Client: The target is the TipAS antibiotic-recognition domain-containing protein from Pseudonocardiaceae: MQPDTPSSIHRLDPDEAVQDATALVGHLDPDSTERLDGSQHPTPARLGHDWNRISATIADFCAARVPVDDARVQEVIHDHYRWICHFWTPDRDSYVRLANLYVNQPKFRKRIERKKPAGTATYLKDAMLAYASTHLH

The starting minibinder is: EEEEEEEEEEEEEEEEEESELEELLYKIFKSLFPEKPEELMKLLKKIKPDEDFYDFLIDIVLILHYMFPPDEAFRILMRLLKQ

A model of the two together, with the target as the first chain:
């Protein structure tokens, strides 16, 4: 079994992160893959549906008061991390900065918690911090 | 029950929110990319986005703005919207 995050990927160098994102974006990059056969890579609409699924699932865990380090929560955060990787590959510090952004920017916090339980943005942040501590460098 | 209430509000908010979300997104694009906000809006209109896509896009634009310099954020957004 090959783990999704081997030790070398787990200690992502910014250059390696750019290479990994570039390889993934090679299926998304208009310059090199603009005329792909189609269904092999996510469309913008699919990325939006994935974001909604991930955020809704996190809100459900928050409402149920599941601990953020629960394996089920962390699997959804892994989905969030992989979702971010379609745009760039964050290292630990960047993922932590993103997690704090979800709470510290009022406009972003309001958007995350819109139609969701109060505290969902803080819960997402805490779950991302646990993920970064365990899986990222 | 709670999901059903959210769906009904979402439907009504979807009509107002699609108009409000597009206007909000234009203001965000113009504020963040004042030289070329129209290029992003042109691609967006071709996609004919629904509310979920607007929500996603606003979230990603804000993320990229806070995580990257403007030129890099613009390039990532253009690449996304050209798909």
């Amino acid at each position: 079994m090959q783990p999704d995050t081997p030790s070398s990927i787990h200690r992502l160098d910014p250059d390696e992160a750019v290479q990994d994102a570039t390889a993934l974006v090679g299926h998304l990059d208009p310059d090199s893959t603009e005329r792909l056969d189609g269904s092999q890579h996510p469309t913008p609409a699919r990325l939006g549906h994935d974001w909604n699924r991930i955020s809704a699932t996190i809100a459900d865990f928050c409402a149920a008061r599941v601990p953020v380090d629960d394996a089920r929560v962390q699997e959804v955060i892994h989905d969030h991390y992989r979702w971010i990787c379609h745009f760039w590959t964050p290292d630990r510090d960047s993922y932590v900065r993103l997690a704090n952004l979800y709470v510290n920017q009022p406009k972003f916090r309001k958007r995350i918690e819109r139609k969701k339980p109060a505290g969902t943005a803080t819960y997402l942040k805490d779950a991302m911090l646990a993920y970064a501590s365990t899986h990222l460098h | 029950e709670e999901e059903e209430e959210e769906e009904e509000e979402e439907e009504e908010e979807e009509e107002e929110e699609e108009s409000e979300l597009e206007e909000l997104l234009y203001k965000i694009f113009k504020s963040l990319f004042p030289e070329k906000p129209e290029e992003l809006m042109k691609l967006l209109k071709k996609i004919k986005p629904d509310e979920d896509f607007y929500d996603f896009l606003i979230d990603i634009v804000l993320i990229l703005h806070y995580m990257f310099p403007p030129d890099e954020a613009f390039r990532i957004l253009m690449r996304l919207l050209k798909q």

Consultant: All the structures and binding effects here come from computation, not measurement.

Client: My claim is that E9→D + L80→V + Q83→N makes a better binder than the start. Agree or disagree?

Consultant: Agree, it is predicted to bind better and becomes the template for further mutations. Binder V80 keeps target F87 but releases P44, while N83 trades P44 for a hydrogen bond to target H41. The binder shifts, bringing its L81 onto P44 and letting its R79 hydrogen-bond to the target backbone at H86 and F87. These polar links may explain the gain; binder position 9 has no steady contact.

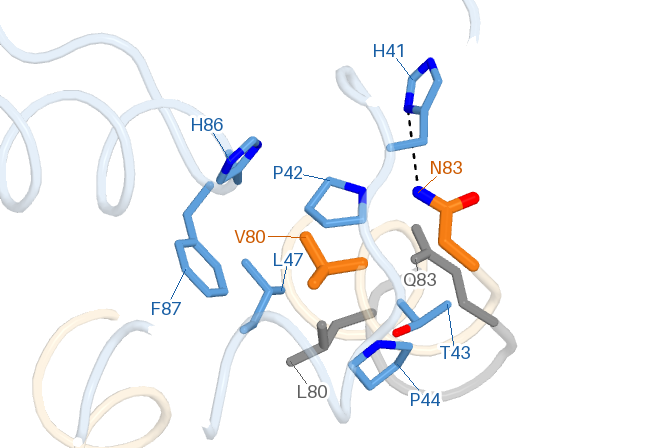
L80→V + Q83→N, with old side chains gray, new ones orange, and target residues including H41, P44 and F87 blue. Each close-up shows one of several predicted models, with close polar atoms joined by dashes; the text follows the consensus of the predictions, so the two can differ.

Client: Tell me what V80→I + N83→K does to affinity.

Consultant: It lowers predicted affinity. Binder I80 still meets target F87, but K83 loses the hydrogen bond to target H41 and only grazes D37 as the binder shifts. Lysine may be too long to replace the short amide.

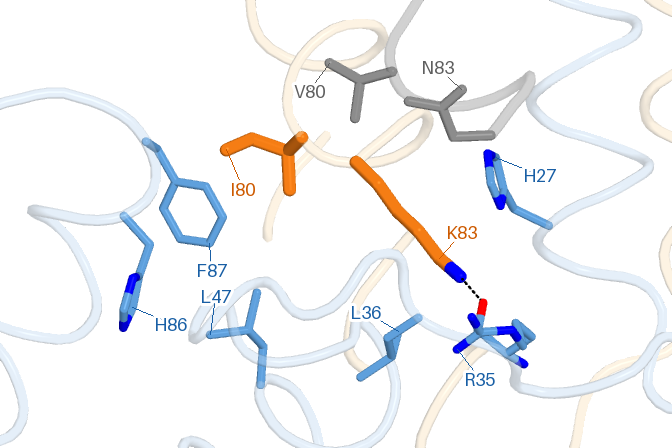
V80→I + N83→K near target H27, L36 and F87, with the old binder overlaid on the new pose.

Client: Is the F53→Y + I63→V + M67→V mutant a better binder than the template?

Consultant: No, it is predicted to be far poorer, and it cannot be placed reliably. In the template, binder F53 covers target P44 and A45, while I63 and M67 both reach target W88 and L98. Shorter valines might underfill that hydrophobic patch.

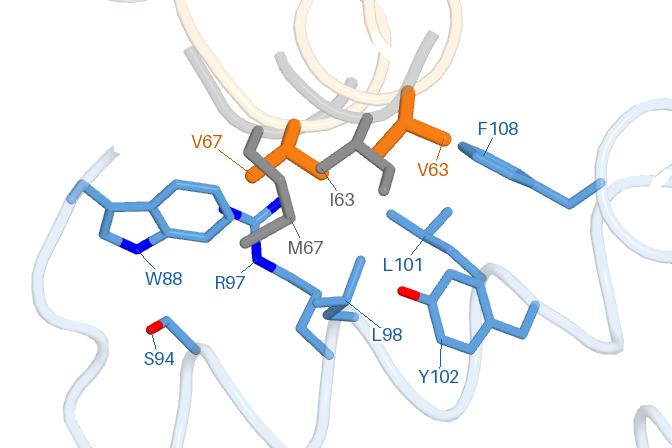
I63→V + M67→V overlaid on the earlier pose, near target W88, L98 and F108.

Client: True or false: F53→M + M67→D strengthens binding.

Consultant: False; modelled binding gets far weaker, again with no trustworthy placement. Aspartate would put a charge where binder M67 lies against target W88 and L98. That is probably costly, though F53→M could contribute.

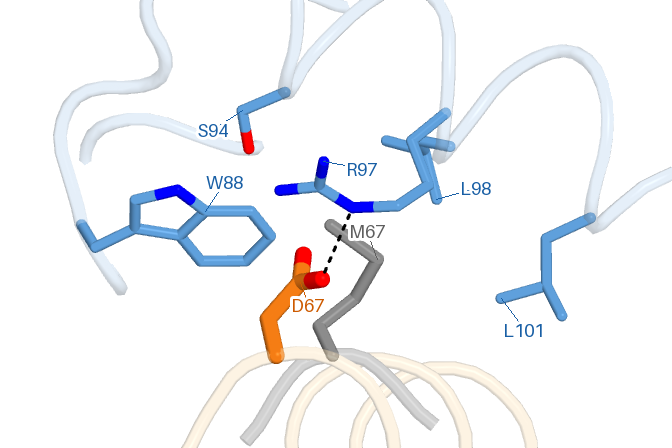
M67→D beside target W88, S94, R97, L98 and L101.

Client: Briefly: F53→E + M67→Q + I76→H and binding?

Consultant: The prediction is that it suffers. Binder E53 and H76 hydrogen-bond to the target backbone at A45 and F87, respectively, and Q67 to target S94. However, their predecessors' nonpolar contacts with target P44, F87 and L98 go. The hydrogen bonds apparently cannot repay that loss.

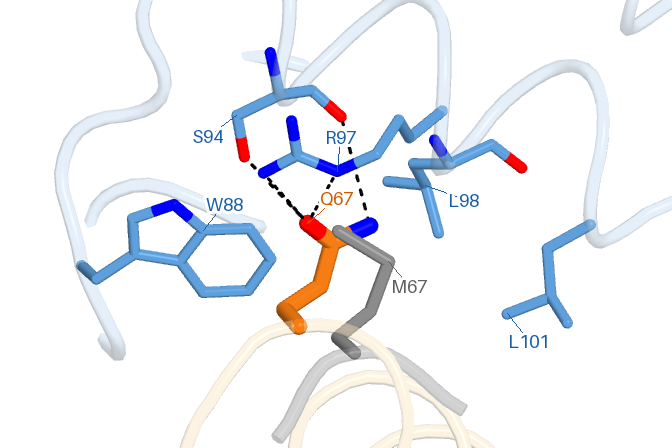
M67→Q among target W88, S94 and L98.

Client: I claim D55→I + L62→D + Y66→A beats the template. Agree?

Consultant: Agree, it is computed to bind better and is the new template. Binder I55 gives up the salt bridges to target R111 and R114, but D62 now pairs with R111 while staying against target F108. Binder A66 keeps only target L101, and D59 lets go of target W51. An acid may be better placed at 62 than at 55, but the mutations' effects cannot be separated.

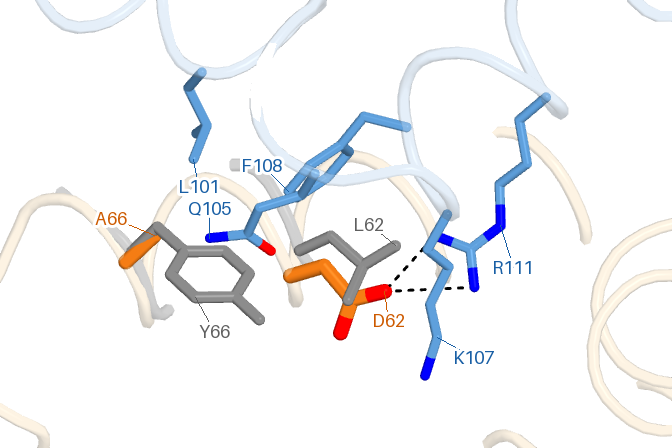
L62→D + Y66→A near target L101, Q105, F108 and R111.

Client: What does D9→E + E12→D + E13→L do to affinity?

Consultant: It leaves predicted affinity about unchanged, so the template stays. These positions in the binder's first helix have no steady target contact, and the new L13 merely brushes target R114.

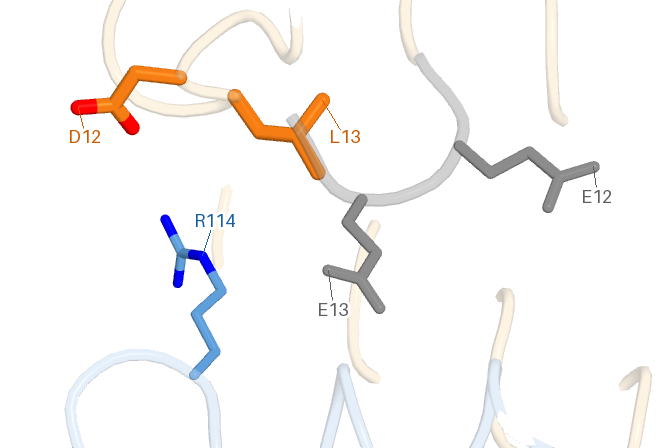
E12→D + E13→L near target R114, with the old binder overlaid on the new pose.

Client: Is the E16→D + R79→K + N83→S version a better binder?

Consultant: No, it is expected to be much poorer. Binder K79 loses the hydrogen bonds to the target backbone at H86 and F87, and S83 leaves target H41; position 16 stays out of contact. Lysine preserves the charge, so arginine's branched set of hydrogen-bond donors may be what counts at 79.

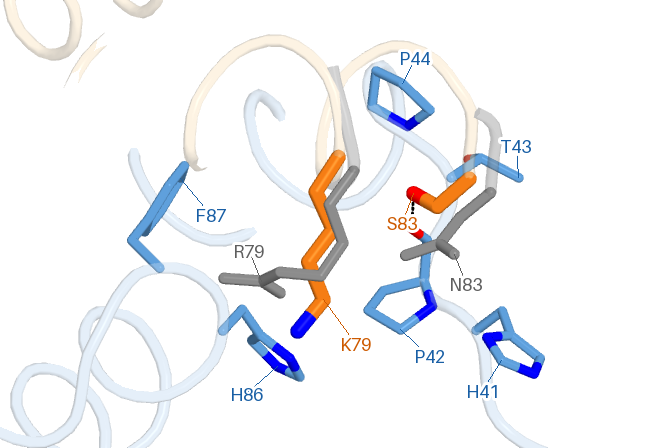
R79→K + N83→S near target H41, P44, H86 and F87.

Client: True or false: E16→Q + D59→Q + L81→F strengthens binding.

Consultant: False; predicted binding weakens sharply. Binder Q59 still touches target R111 but cannot form a salt bridge. F81 reaches beyond target P44 to L24 and H27, the binder moves, and its R79 loses target H86. The bulky ring may be pulling the interface out of register.

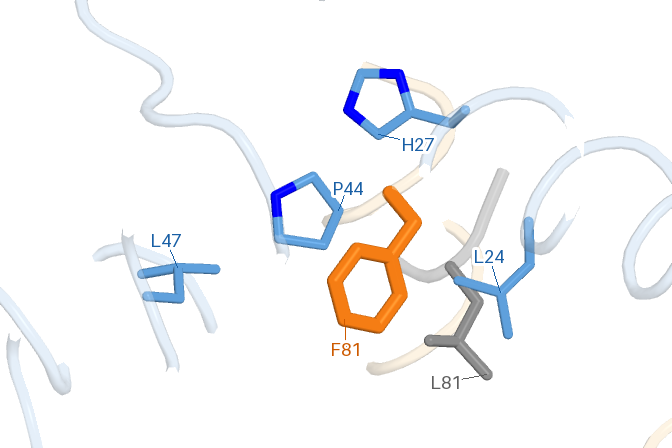
L81→F near target L24, H27 and P44, with the old binder overlaid on the new pose.

Client: In short: R79→Q + L81→S and binding?

Consultant: It greatly impairs modelled binding. Binder Q79 no longer holds the target backbone, and S81 moves from target P44 to L24 as the binder shifts. This again suggests that R79 is an anchor, without isolating it.

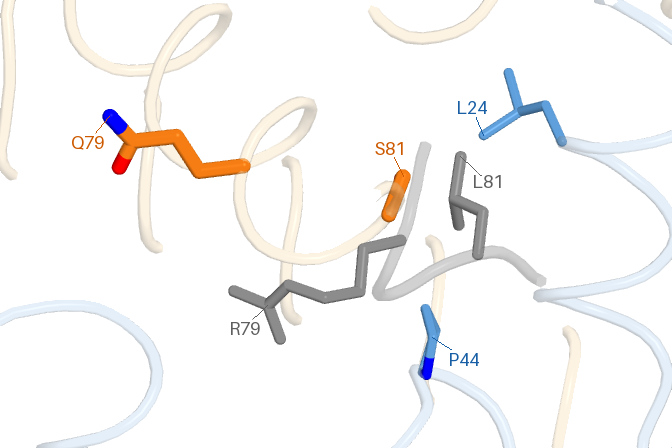
R79→Q + L81→S with target L24 and P44, the old binder overlaid on the new pose.

Client: Suppose I claim D50→I + F68→H + L81→W binds better. Do you agree?

Consultant: I disagree; it is predicted to bind far worse, with no dependable bound arrangement. In the template, binder F68 rests on target W88 and L81 on target P44, while D50 has no steady partner. Polarity at 68 or bulk at 81 could be responsible.

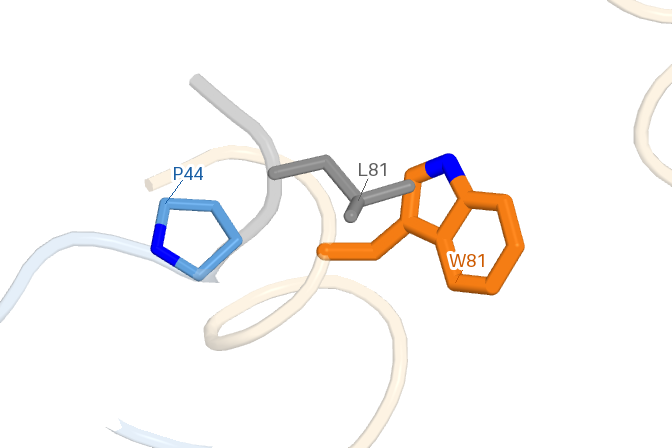
L81→W overlaid on the earlier pose, beside target P44.

Client: Tell me how D59→S + L81→A affects affinity.

Consultant: Computed affinity hardly moves, and the template stays. Binder S59 loses the salt bridge to target R111, and A81 only skims target P44. Both contacts seem dispensable, although binder L64 settling on target F87, and M67 on target L98 and L101, may compensate.

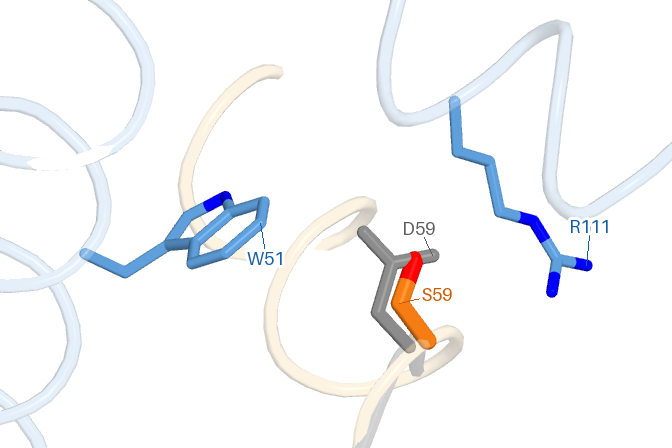
D59→S near target W51 and R111.

Client: Is E12→D + E13→L + D71→E a better binder than the template?

Consultant: No, they are predicted to be on par. None of these binder positions engages the target steadily, before or after.

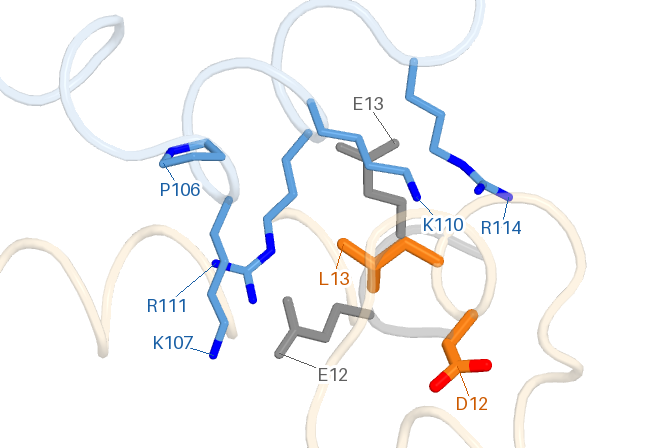
E12→D + E13→L with target K107, K110, R111 and R114.

Client: True or false: D9→E + E13→P + K27→R strengthens binding.

Consultant: False; expected binding is essentially unchanged. All three sit in the binder's first helix without lasting target contacts. Even proline, which usually disrupts helices, seems tolerated at 13.

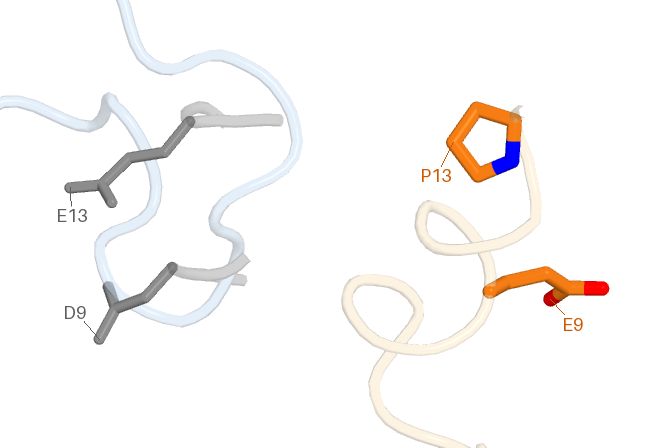
D9→E + E13→P, with the old binder overlaid on the new pose and no target residue close enough to draw.

Client: Briefly: F56→L + L81→Y + N83→S and binding?

Consultant: It severely impairs predicted binding. Binder F56 spans target L47, G48, W51, W83 and F87, whereas leucine keeps only L47. Binder Y81 and S83 leave target P44 and H41, and the binder shifts. That aromatic pocket probably needs a large ring, though all three mutations may contribute.

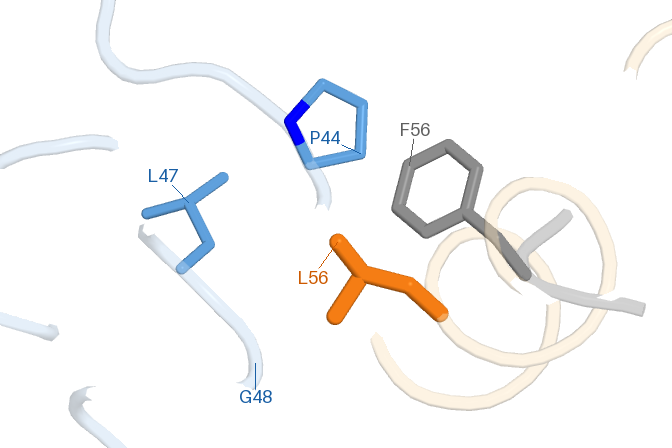
F56→L near target P44, L47 and G48, with the old binder overlaid on the new pose.

Client: My claim is that E13→D + I76→F improves on the template. Agree or disagree?

Consultant: Disagree; it is modelled to bind far worse. Binder F76 touches target W88 as well as F87, but the binder moves and its R79 loses the hydrogen bond to target H86. With position 13 out of contact, crowding at 76 is the likelier cause.

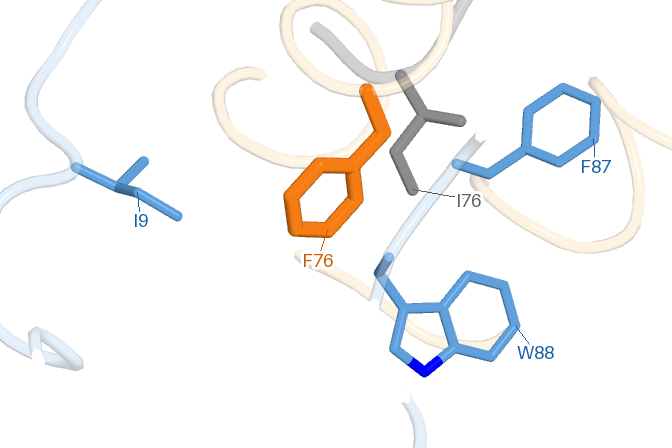
I76→F near target I9, F87 and W88, with the old binder overlaid on the new pose.

Client: Tell me what E14→H + F53→L does to affinity.

Consultant: It raises predicted affinity greatly, and this mutant becomes the template. Binder L53 sits against target P44 and A45, where the outgoing template's F53 reaches only P44. Elsewhere, binder M67 gains target L98 and L101, while I63 loses target W88 and L98, and I47 leaves P44. Binder H14 has no steady contact, so a better fit at 53 is plausible but unproven.

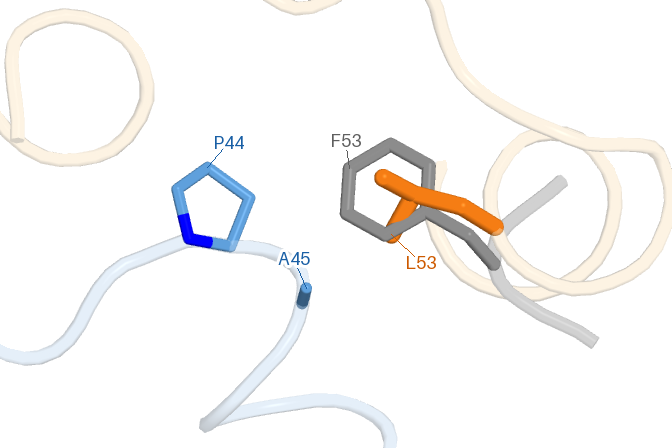
F53→L beside target P44 and A45.

Client: Is the E12→D + L53→V + F68→L version better than this template?

Consultant: No, their computed binding is on par, so the template stays. Binder V53 keeps target P44 and A45, and L68 keeps target W88, suggesting that smaller hydrophobic residues suffice. Binder F56 trades target W51 for P44 and F87.

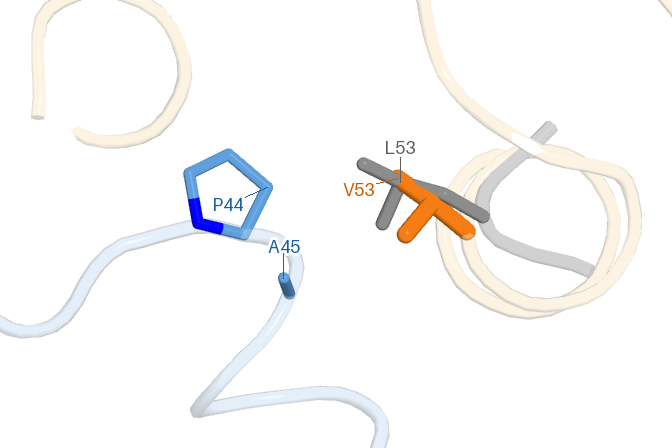
L53→V beside target P44 and A45.

Client: True or false: E11→V + E13→L + F68→L strengthens binding.

Consultant: False; predicted binding stays about level. Binder V11 and L13 make no steady contact, and L68 again stands in for phenylalanine against target W88. Binder N83 adds a hydrogen bond to the target backbone at P42, with no evident benefit.

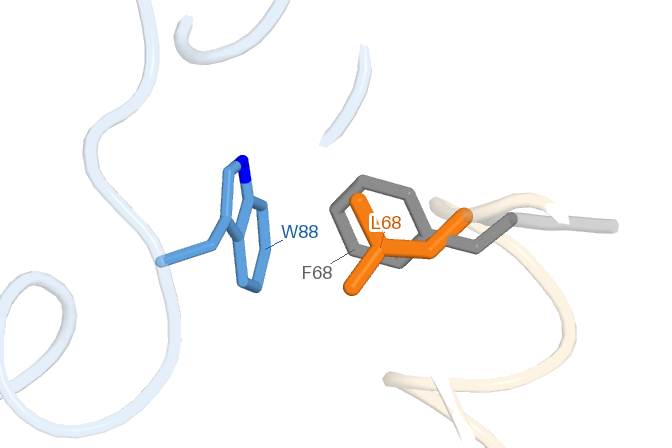
F68→L beside target W88.

Client: Which design is best overall?

Consultant: The template carrying E9→D + E14→H + F53→L + D55→I + L62→D + Y66→A + L80→V + Q83→N. It is predicted to bind far better than the start, with a confidently modelled interface. Its sequence is: EEEEEEEEDEEEEHEEEESELEELLYKIFKSLFPEKPEELMKLLKKIKPDEDLYIFLIDIVDILHAMFPPDEAFRILMRVLKN

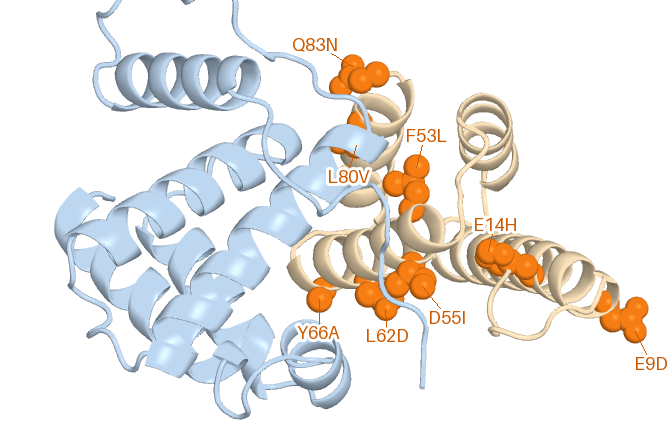
The final complex, with the target pale blue, the binder pale orange and side chains that differ from the start as orange spheres.

Client: What does this target want from a binder?

Consultant: The predictions favor a hydrophobic face on the binder's third helix. That means leucine or valine at 53 against target P44 and A45, phenylalanine at 56 by target W51 and W83, and binder I60, I63, L64 and M67 across target F87, W88, L98, L101 and F108. At the edge, binder D62 pairs with target K107 and R111, while the acid at 59 looks optional. Alanine suffices at 66, and phenylalanine or leucine at 68.

From the binder's fourth helix and tail, they favor I76 and V80 on target F87, arginine at 79 for the target backbone at H86 and F87, and asparagine at 83 beside target H41. The first helix seems to matter little.

They disfavor short or polar replacements for binder M67, rings at 76 or 81, a smaller residue at 56, and replacing R79 or N83. Each of these preferences is inferred from mutations made in combination.